The surface covered here belongs to a YtkA-like domain-containing protein. It is a patch of strands and loops where lysines and acidic residues mingle with histidines, threonines, valines and a tyrosine. The binder is a nanobody of 122 residues. All structures and effects below come from a structural model and remain plausible predictions, untested by experiment.

Target: MNKIKGFYLLAALTIAITGCGKAKSTTSNTSSFTPTLEVAYVVKDDAVTLSFTTDLKISKEHYDQQRVEGEGHIHISLDKGDKIVVTEKQKVLDHLSKGTHEVKISLHNNDHTPYDVSKTVTFDVK

Starting binder: QVQLVETGGGLVQPGGSLRLSCTASGFTFRYSDMYWVRQAPGKGLEWLSGIEGEDDKISYARSVKGRFTISRDNAKNTLYLQMNSLQPDDTAVYFCVKKNPGPDDDPPKFYWGQGTQVTVSS

Folding the sequences together gives this model.
């Protein structure tokens, strides 16, 4: 039985959104730390407030430096736009046009390499 | 320490081609946003082209689109600019640039190579 088949399968295993609560597998030989990410949002008028819950230690102090295990920061992309770097647990995006918006949120090491943990939220501005 | 070293510049006749190389060290090249910028004599800096590290999205300035091609070889930590159909107005120092977005509201930070001279004879 070969469950290690496929780097693809582990990339598809961003399935943390689907199977996270069923199995408590926390380690592999290639990654000693996989952070968790939950994103809440509140839309009001032409703005959204995003709130991030993670066990990653968010570090502005070590931003753009070498990796420290368990540290990093957040990347946000609004509507597939340019990345926005956040080192706080909350971000407001305002002056949004009416209609549907998509925000991708992902966790990154201090040196900007990915933890391969991301969430996408979709919301409407009326 | 971020280091960027450009090579491949030189003298070329109008209509000719050159390929510039930028060898990078001191950072994780594969995931970095990388750019080519030039400065013609007596002029300001001109953005030419870039590759975004996260999604490999490529962009070009209108002045070079169709003539210049940006690429990279992650195994060699090398960024390339293929320049075709060169004209006298392309004469400039060409710089390899690494851009780091600033966190939150901080300004971005840029790391520059020394540049390589390209001269298109007139």
């Amino acid at each position: 039985m070969n469950k290690i088949k496929g780097f693809y399968l582990l990339a598809a295993l961003t399935i943390a959104i689907t199977g996270c609560g069923k199995a408590k597998s926390t380690t592999s030989n290639t990654s000693s730390f996989t952070p968790t990410l939950e994103v809440a949002y509140v839309v009001k008028d032409d703005a959204v407030t995003l709130s991030f819950t993670t066990d990653l230690k968010i570090s502005k102090e070590h931003y753009d430096q070498q990796r420290v295990e368990g540290e990093g920061h957040i990347h946000i992309s609004l509507d597939k736009g340019d990345k926005i770097v956040v080192t706080e647990k909350q971000k407001v995006l305002d002056h949004l046009s009416k209609g549907t918006h998509e925000v991708k949120i992902s966790l990154h090491n201090n040196d900007h390499t990915p933890y391969d943990v991301s969430k996408t939220v979709t919301f409407d501005v009326k | 320490q971020v280091q960027l070293v450009e090579t491949g510049g030189g003298l070329v006749q109008p209509g000719g081609s050159l390929r510039l190389s930028c060898t990078a060290s001191g950072f994780t090249f594969r995931y970095s946003d990388m750019y080519w910028v030039r400065q013609a004599p007596g002029k300001g800096l001109e953005w030419l082209s870039g590759i975004e590290g996260e999604d490999d999205k490529i962009s070009y300035a209108r002045s070079v689109k169709g003539r210049f091609t940006i690429s990279r070889d992650n195994a060699k930590n090398t960024l390339y600019l293929q320049m075709n159909s060169l004209q006298p107005d392309d004469t400039a120092v060409y710089f390899c640039v690494k851009k780091n977005p600033g966190p939150d509201d901080d300004p971005p930070k840029f790391y520059w190579g020394q540049g390589t001279q390209v001269t298109v004879s007139s």

Numbering runs sequentially along each chain, not by an antibody scheme. Each mutant is built from the running best and compared with it.

Problem 1. Binder D104, in CDR3, forms a salt bridge with target K60, hydrogen-bonds to T87, pairs backbones with V85 and rests against the like-charged E88. Does D104V reduce the binder's affinity?

Solution. Yes, predicted affinity falls sharply, and D104 stays. The model finds no reliable placement for this mutant, perhaps because valine cannot make the carboxylate's polar bonds.

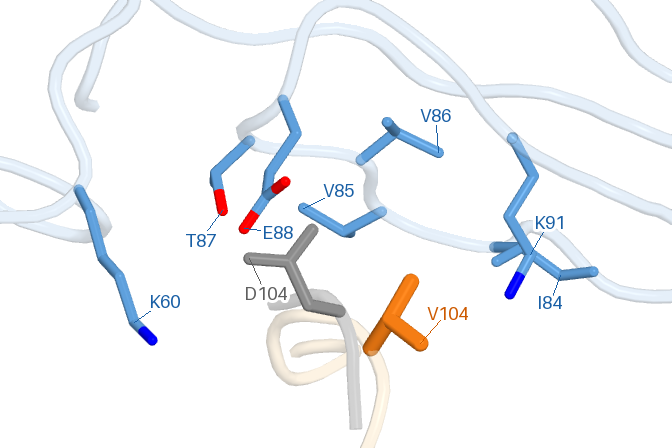
D104V near target K60, V85, T87 and E88, with the old side chain gray, the new one orange and target residues blue. In every panel, a dashed line is a polar contact in that particular model; the text counts only contacts that most of the models share.

Problem 2. Binder E54, in CDR2, hydrogen-bonds to target H75. Will E54D let the binder engage more strongly?

Solution. Yes, more strongly, the model predicts. D54 keeps that bond, nestles against H75 and K83, and gains a salt bridge to K83. The shorter side chain seems to place its charge better. This mutant becomes the running best.

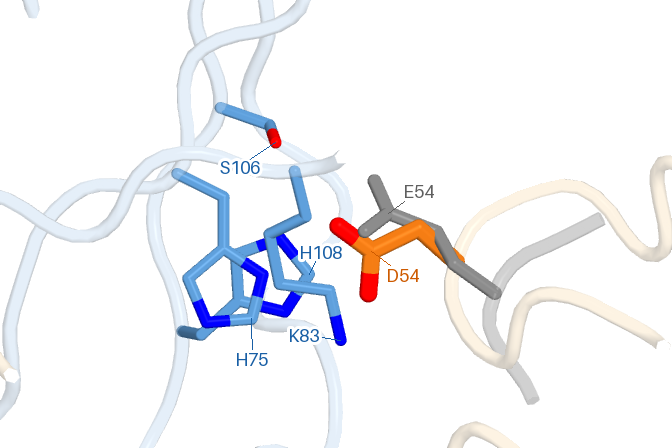
E54D beside target H75, K83 and H108.

Problem 3. Binder D104 still contacts target K60, V85, T87 and E88. If you tried D104G, what outcome would you anticipate?

Solution. A decline in predicted binding, so the substitution is dropped. Glycine retains only the backbone hydrogen bond to V85, suggesting that backbone pairing cannot replace the side chain's grip.

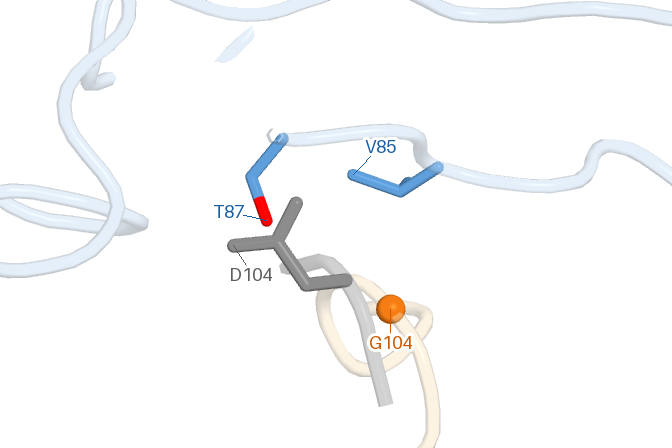
D104G near target V85 and T87, with the old binder overlaid on the new pose.

Problem 4. Binder K57, in CDR2, hydrogen-bonds to the backbone of target K80. Is K57F likely to strengthen binding?

Solution. No, it is expected to weaken it, and K57 stays. Phenylalanine finds no lasting partner, and binder P101 loses touch with target K83. A bulky ring may suit this polar spot poorly; the missing hydrogen bond need not be the cause.

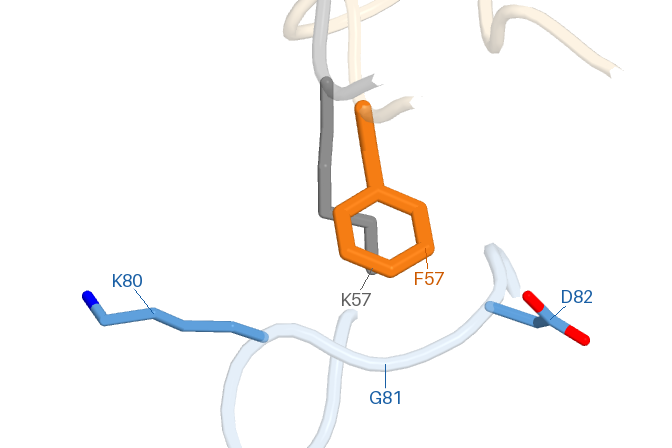
K57F beside target K80, G81 and D82.

Problem 5. Binder N100, in CDR3, hydrogen-bonds to target D64. Does N100Q raise, lower or preserve binding?

Solution. It raises predicted binding and joins the running best. Q100 hydrogen-bonds to target Y63 and H112 while lying against D64 and H112. One extra methylene probably lets the amide reach both loops.

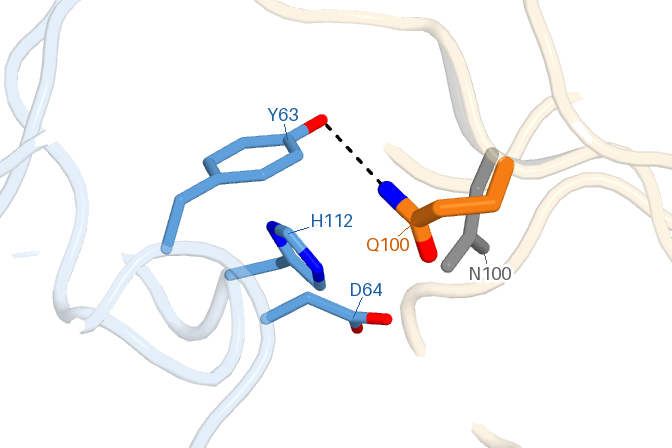
N100Q among target Y63, D64 and H112.

Problem 6. Binder Q100 touches target Y63, D64 and H112, while binder D104 holds K60, V85 and T87. How does Q100K/D104K affect the thermodynamic favourability of binding?

Solution. Computed favourability goes down steeply, and neither substitution is kept. No dependable complex emerges. A lysine at 104 could repel target K60, but this mutant cannot separate the two changes.

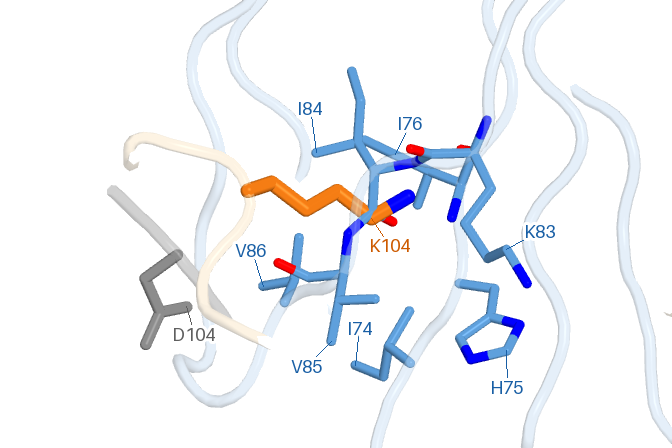
D104K overlaid on the earlier pose, near target H75, K83 and V85.

Problem 7. Binder D54 has a hydrogen bond to target H75 and a salt bridge to K83. Does D54I reduce affinity?

Solution. Yes, modelled affinity drops greatly, so D54 remains. The binder's position becomes uncertain, plausibly because isoleucine offers neither the charge nor the hydrogen-bond acceptors that both acids supply.

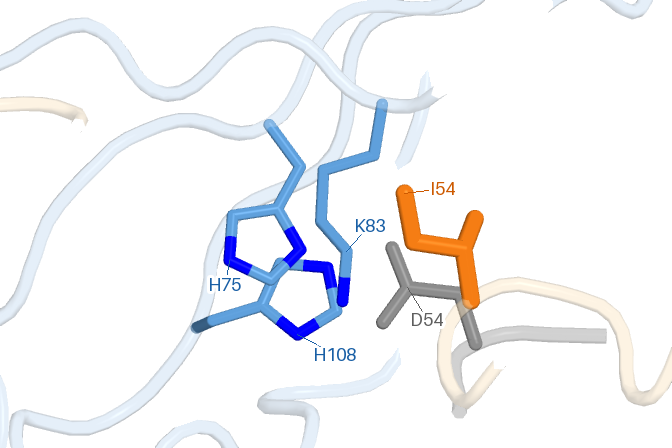
D54I overlaid on the earlier pose, near target H75, K83 and H108.

Problem 8. Binder D104 bonds to target K60, V85 and T87, close to E88. Will D104L let the binder engage more strongly?

Solution. No, far less strongly in the prediction, and it is discarded. As with valine, no convincing pose appears. Hydrophobic bulk seems a poor trade for polar bonds, even though it removes a like charge near E88.

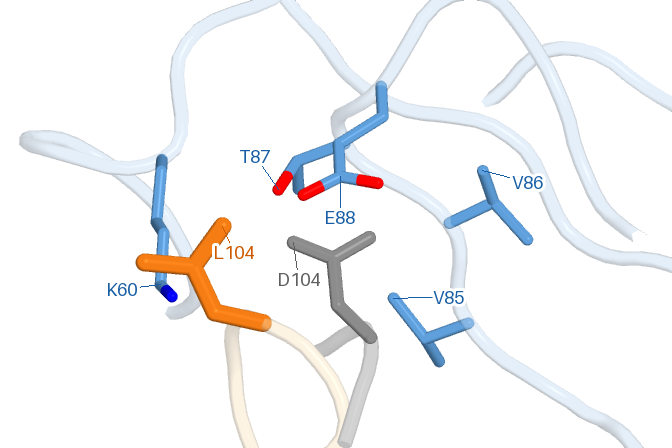
D104L overlaid on the earlier pose, near target K60, T87 and E88.

Problem 9. Binder D33, in CDR1, forms a salt bridge with target K83. What would you anticipate from D33Y?

Solution. A large decline in computed binding, so D33 stays. Tyrosine leans on K83 without pairing with its charge. The binder shifts: its D54 loses the H75 hydrogen bond and K83 packing, and its D104 no longer rests on E88. Lost charge and added bulk may both contribute.

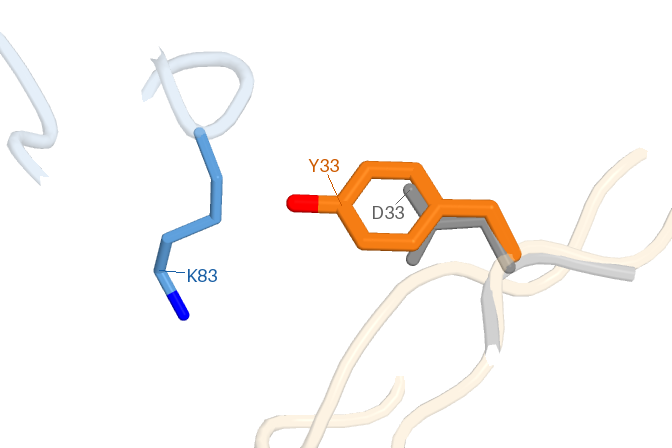
D33Y beside target K83.

Problem 10. In CDR3, binder P103 sits against target K60 and Y63, and binder D104 bonds to K60, V85 and T87. Is P103E/D104E likely to strengthen binding?

Solution. No, it is predicted to weaken it severely, and both are dropped. The binder docks differently, with E103 forming a salt bridge to target K80 and E104 lacking a stable partner. Losing proline's rigidity, lengthening the acid, or both could be responsible.

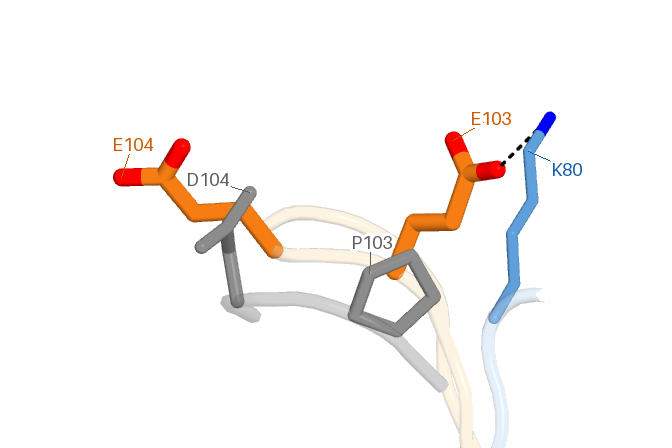
P103E/D104E with target K80, the old binder overlaid on the new pose.

Problem 11. Binder Q100 hydrogen-bonds to target Y63 and H112 and touches D64. Does Q100K alone raise, lower or preserve binding?

Solution. It greatly lowers predicted binding, so Q100 remains. The binder adopts another pose, where K100 holds nothing consistently. Despite the acidic D64 nearby, this site apparently prefers a neutral amide that can both donate and accept hydrogen bonds.

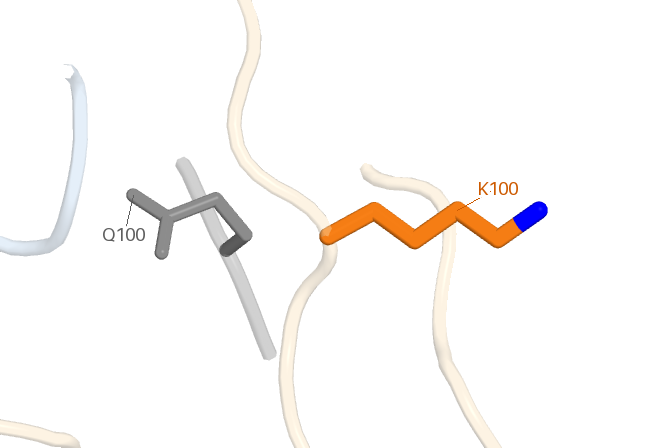
Q100K, with the old binder overlaid on the new pose.

Problem 12. Binder T28, in CDR1, rests on target T113. Binder P101, in CDR3, touches V85 and makes a backbone hydrogen bond to Y63. How does T28N/P101E affect the favourability of binding?

Solution. It goes up in the model, and both substitutions enter the running best. The pose shifts, and N28 only grazes target D111 and T113. E101 keeps the Y63 bond but leaves V85, and binder D54 stops packing against K83. These contacts do not explain the gain, and neither substitution can be credited alone.

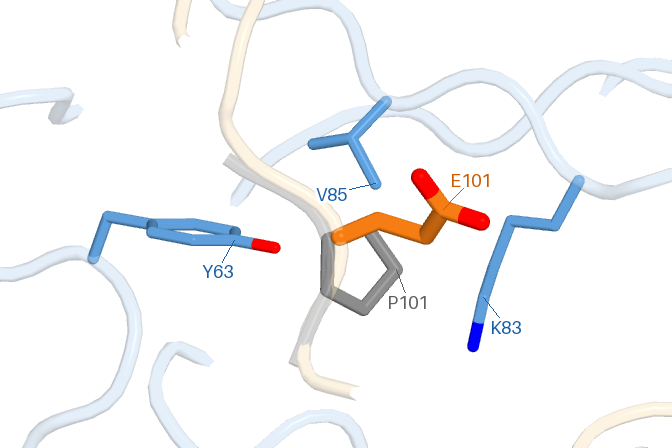
P101E near target Y63, K83 and V85, with the old binder overlaid on the new pose.

Problem 13. Binder V97, at the base of CDR3, has no persistent target contact. Does V97M reduce affinity?

Solution. No, predicted affinity seems steady. Methionine also stays clear of the target, which probably explains the indifference. The running best keeps V97.

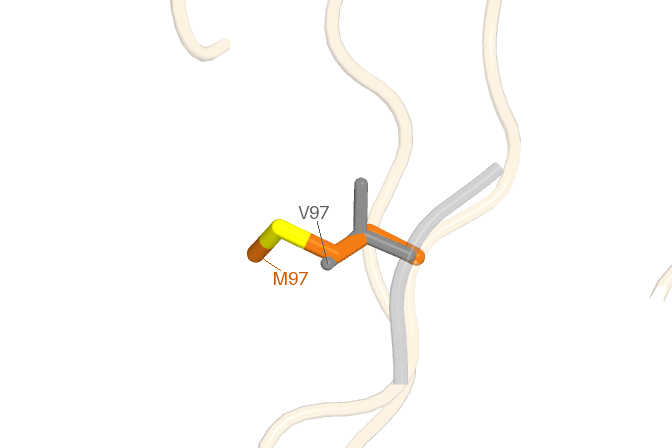
V97M in the binder.

Problem 14. Binder K57 still hydrogen-bonds to the backbone of target K80. Will K57T let the binder engage more strongly?

Solution. No, about as strongly by prediction, and K57 is retained. The pose shifts and threonine makes no regular contact. The bond therefore looks dispensable here, and phenylalanine's earlier cost may reflect its bulk or the different background.

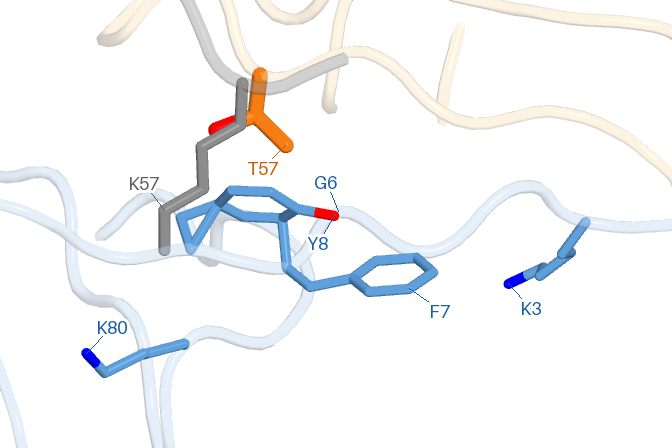
K57T with target K3, F7, Y8 and K80.

Problem 15. Binder Y31, in CDR1, lies against target T113 and P114. What would you anticipate from Y31F?

Solution. Essentially no change in modelled binding, so Y31 stays. Although the pose shifts, phenylalanine covers the same two residues, suggesting that the hydroxyl adds little.

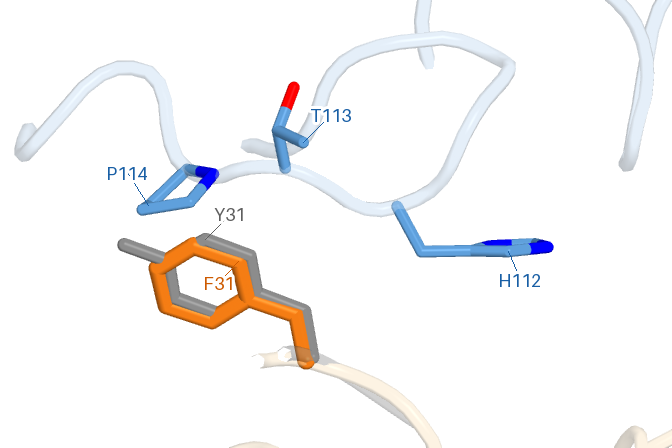
Y31F beside target H112, T113 and P114.

The overall best carries T28N/E54D/N100Q/P101E. It is predicted to bind far better than the starting design, with a confidently modelled interface.

Final binder: QVQLVETGGGLVQPGGSLRLSCTASGFNFRYSDMYWVRQAPGKGLEWLSGIEGDDDKISYARSVKGRFTISRDNAKNTLYLQMNSLQPDDTAVYFCVKKQEGPDDDPPKFYWGQGTQVTVSS

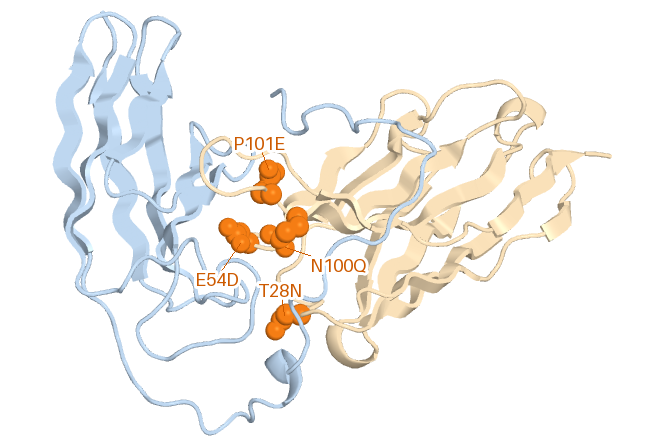
The final complex, with the target pale blue, the binder pale orange and side chains that differ from the start as orange spheres.

Against this target, the predictions favour well-placed acids facing its lysines: binder D104 and D106 pair with K60, D105 with K91, and D33 with K83. Substitutions support the importance of D104 and D33, while D105 and D106 are untested. The model also prefers a short acid at binder 54 for target H75, and glutamine at 100 to span Y63 and H112. Either tyrosine or phenylalanine serves at 31 against T113 and P114, and N28 with E101 is favoured as a pair, for unclear reasons.

The predictions argue against hydrophobic residues or glycine at binder 104, isoleucine at 54, lysine at 100, tyrosine at 33, phenylalanine at 57, and paired glutamates at 103 and 104. Complementary charge appears to help most when the side chain also has the length and shape to meet its partner.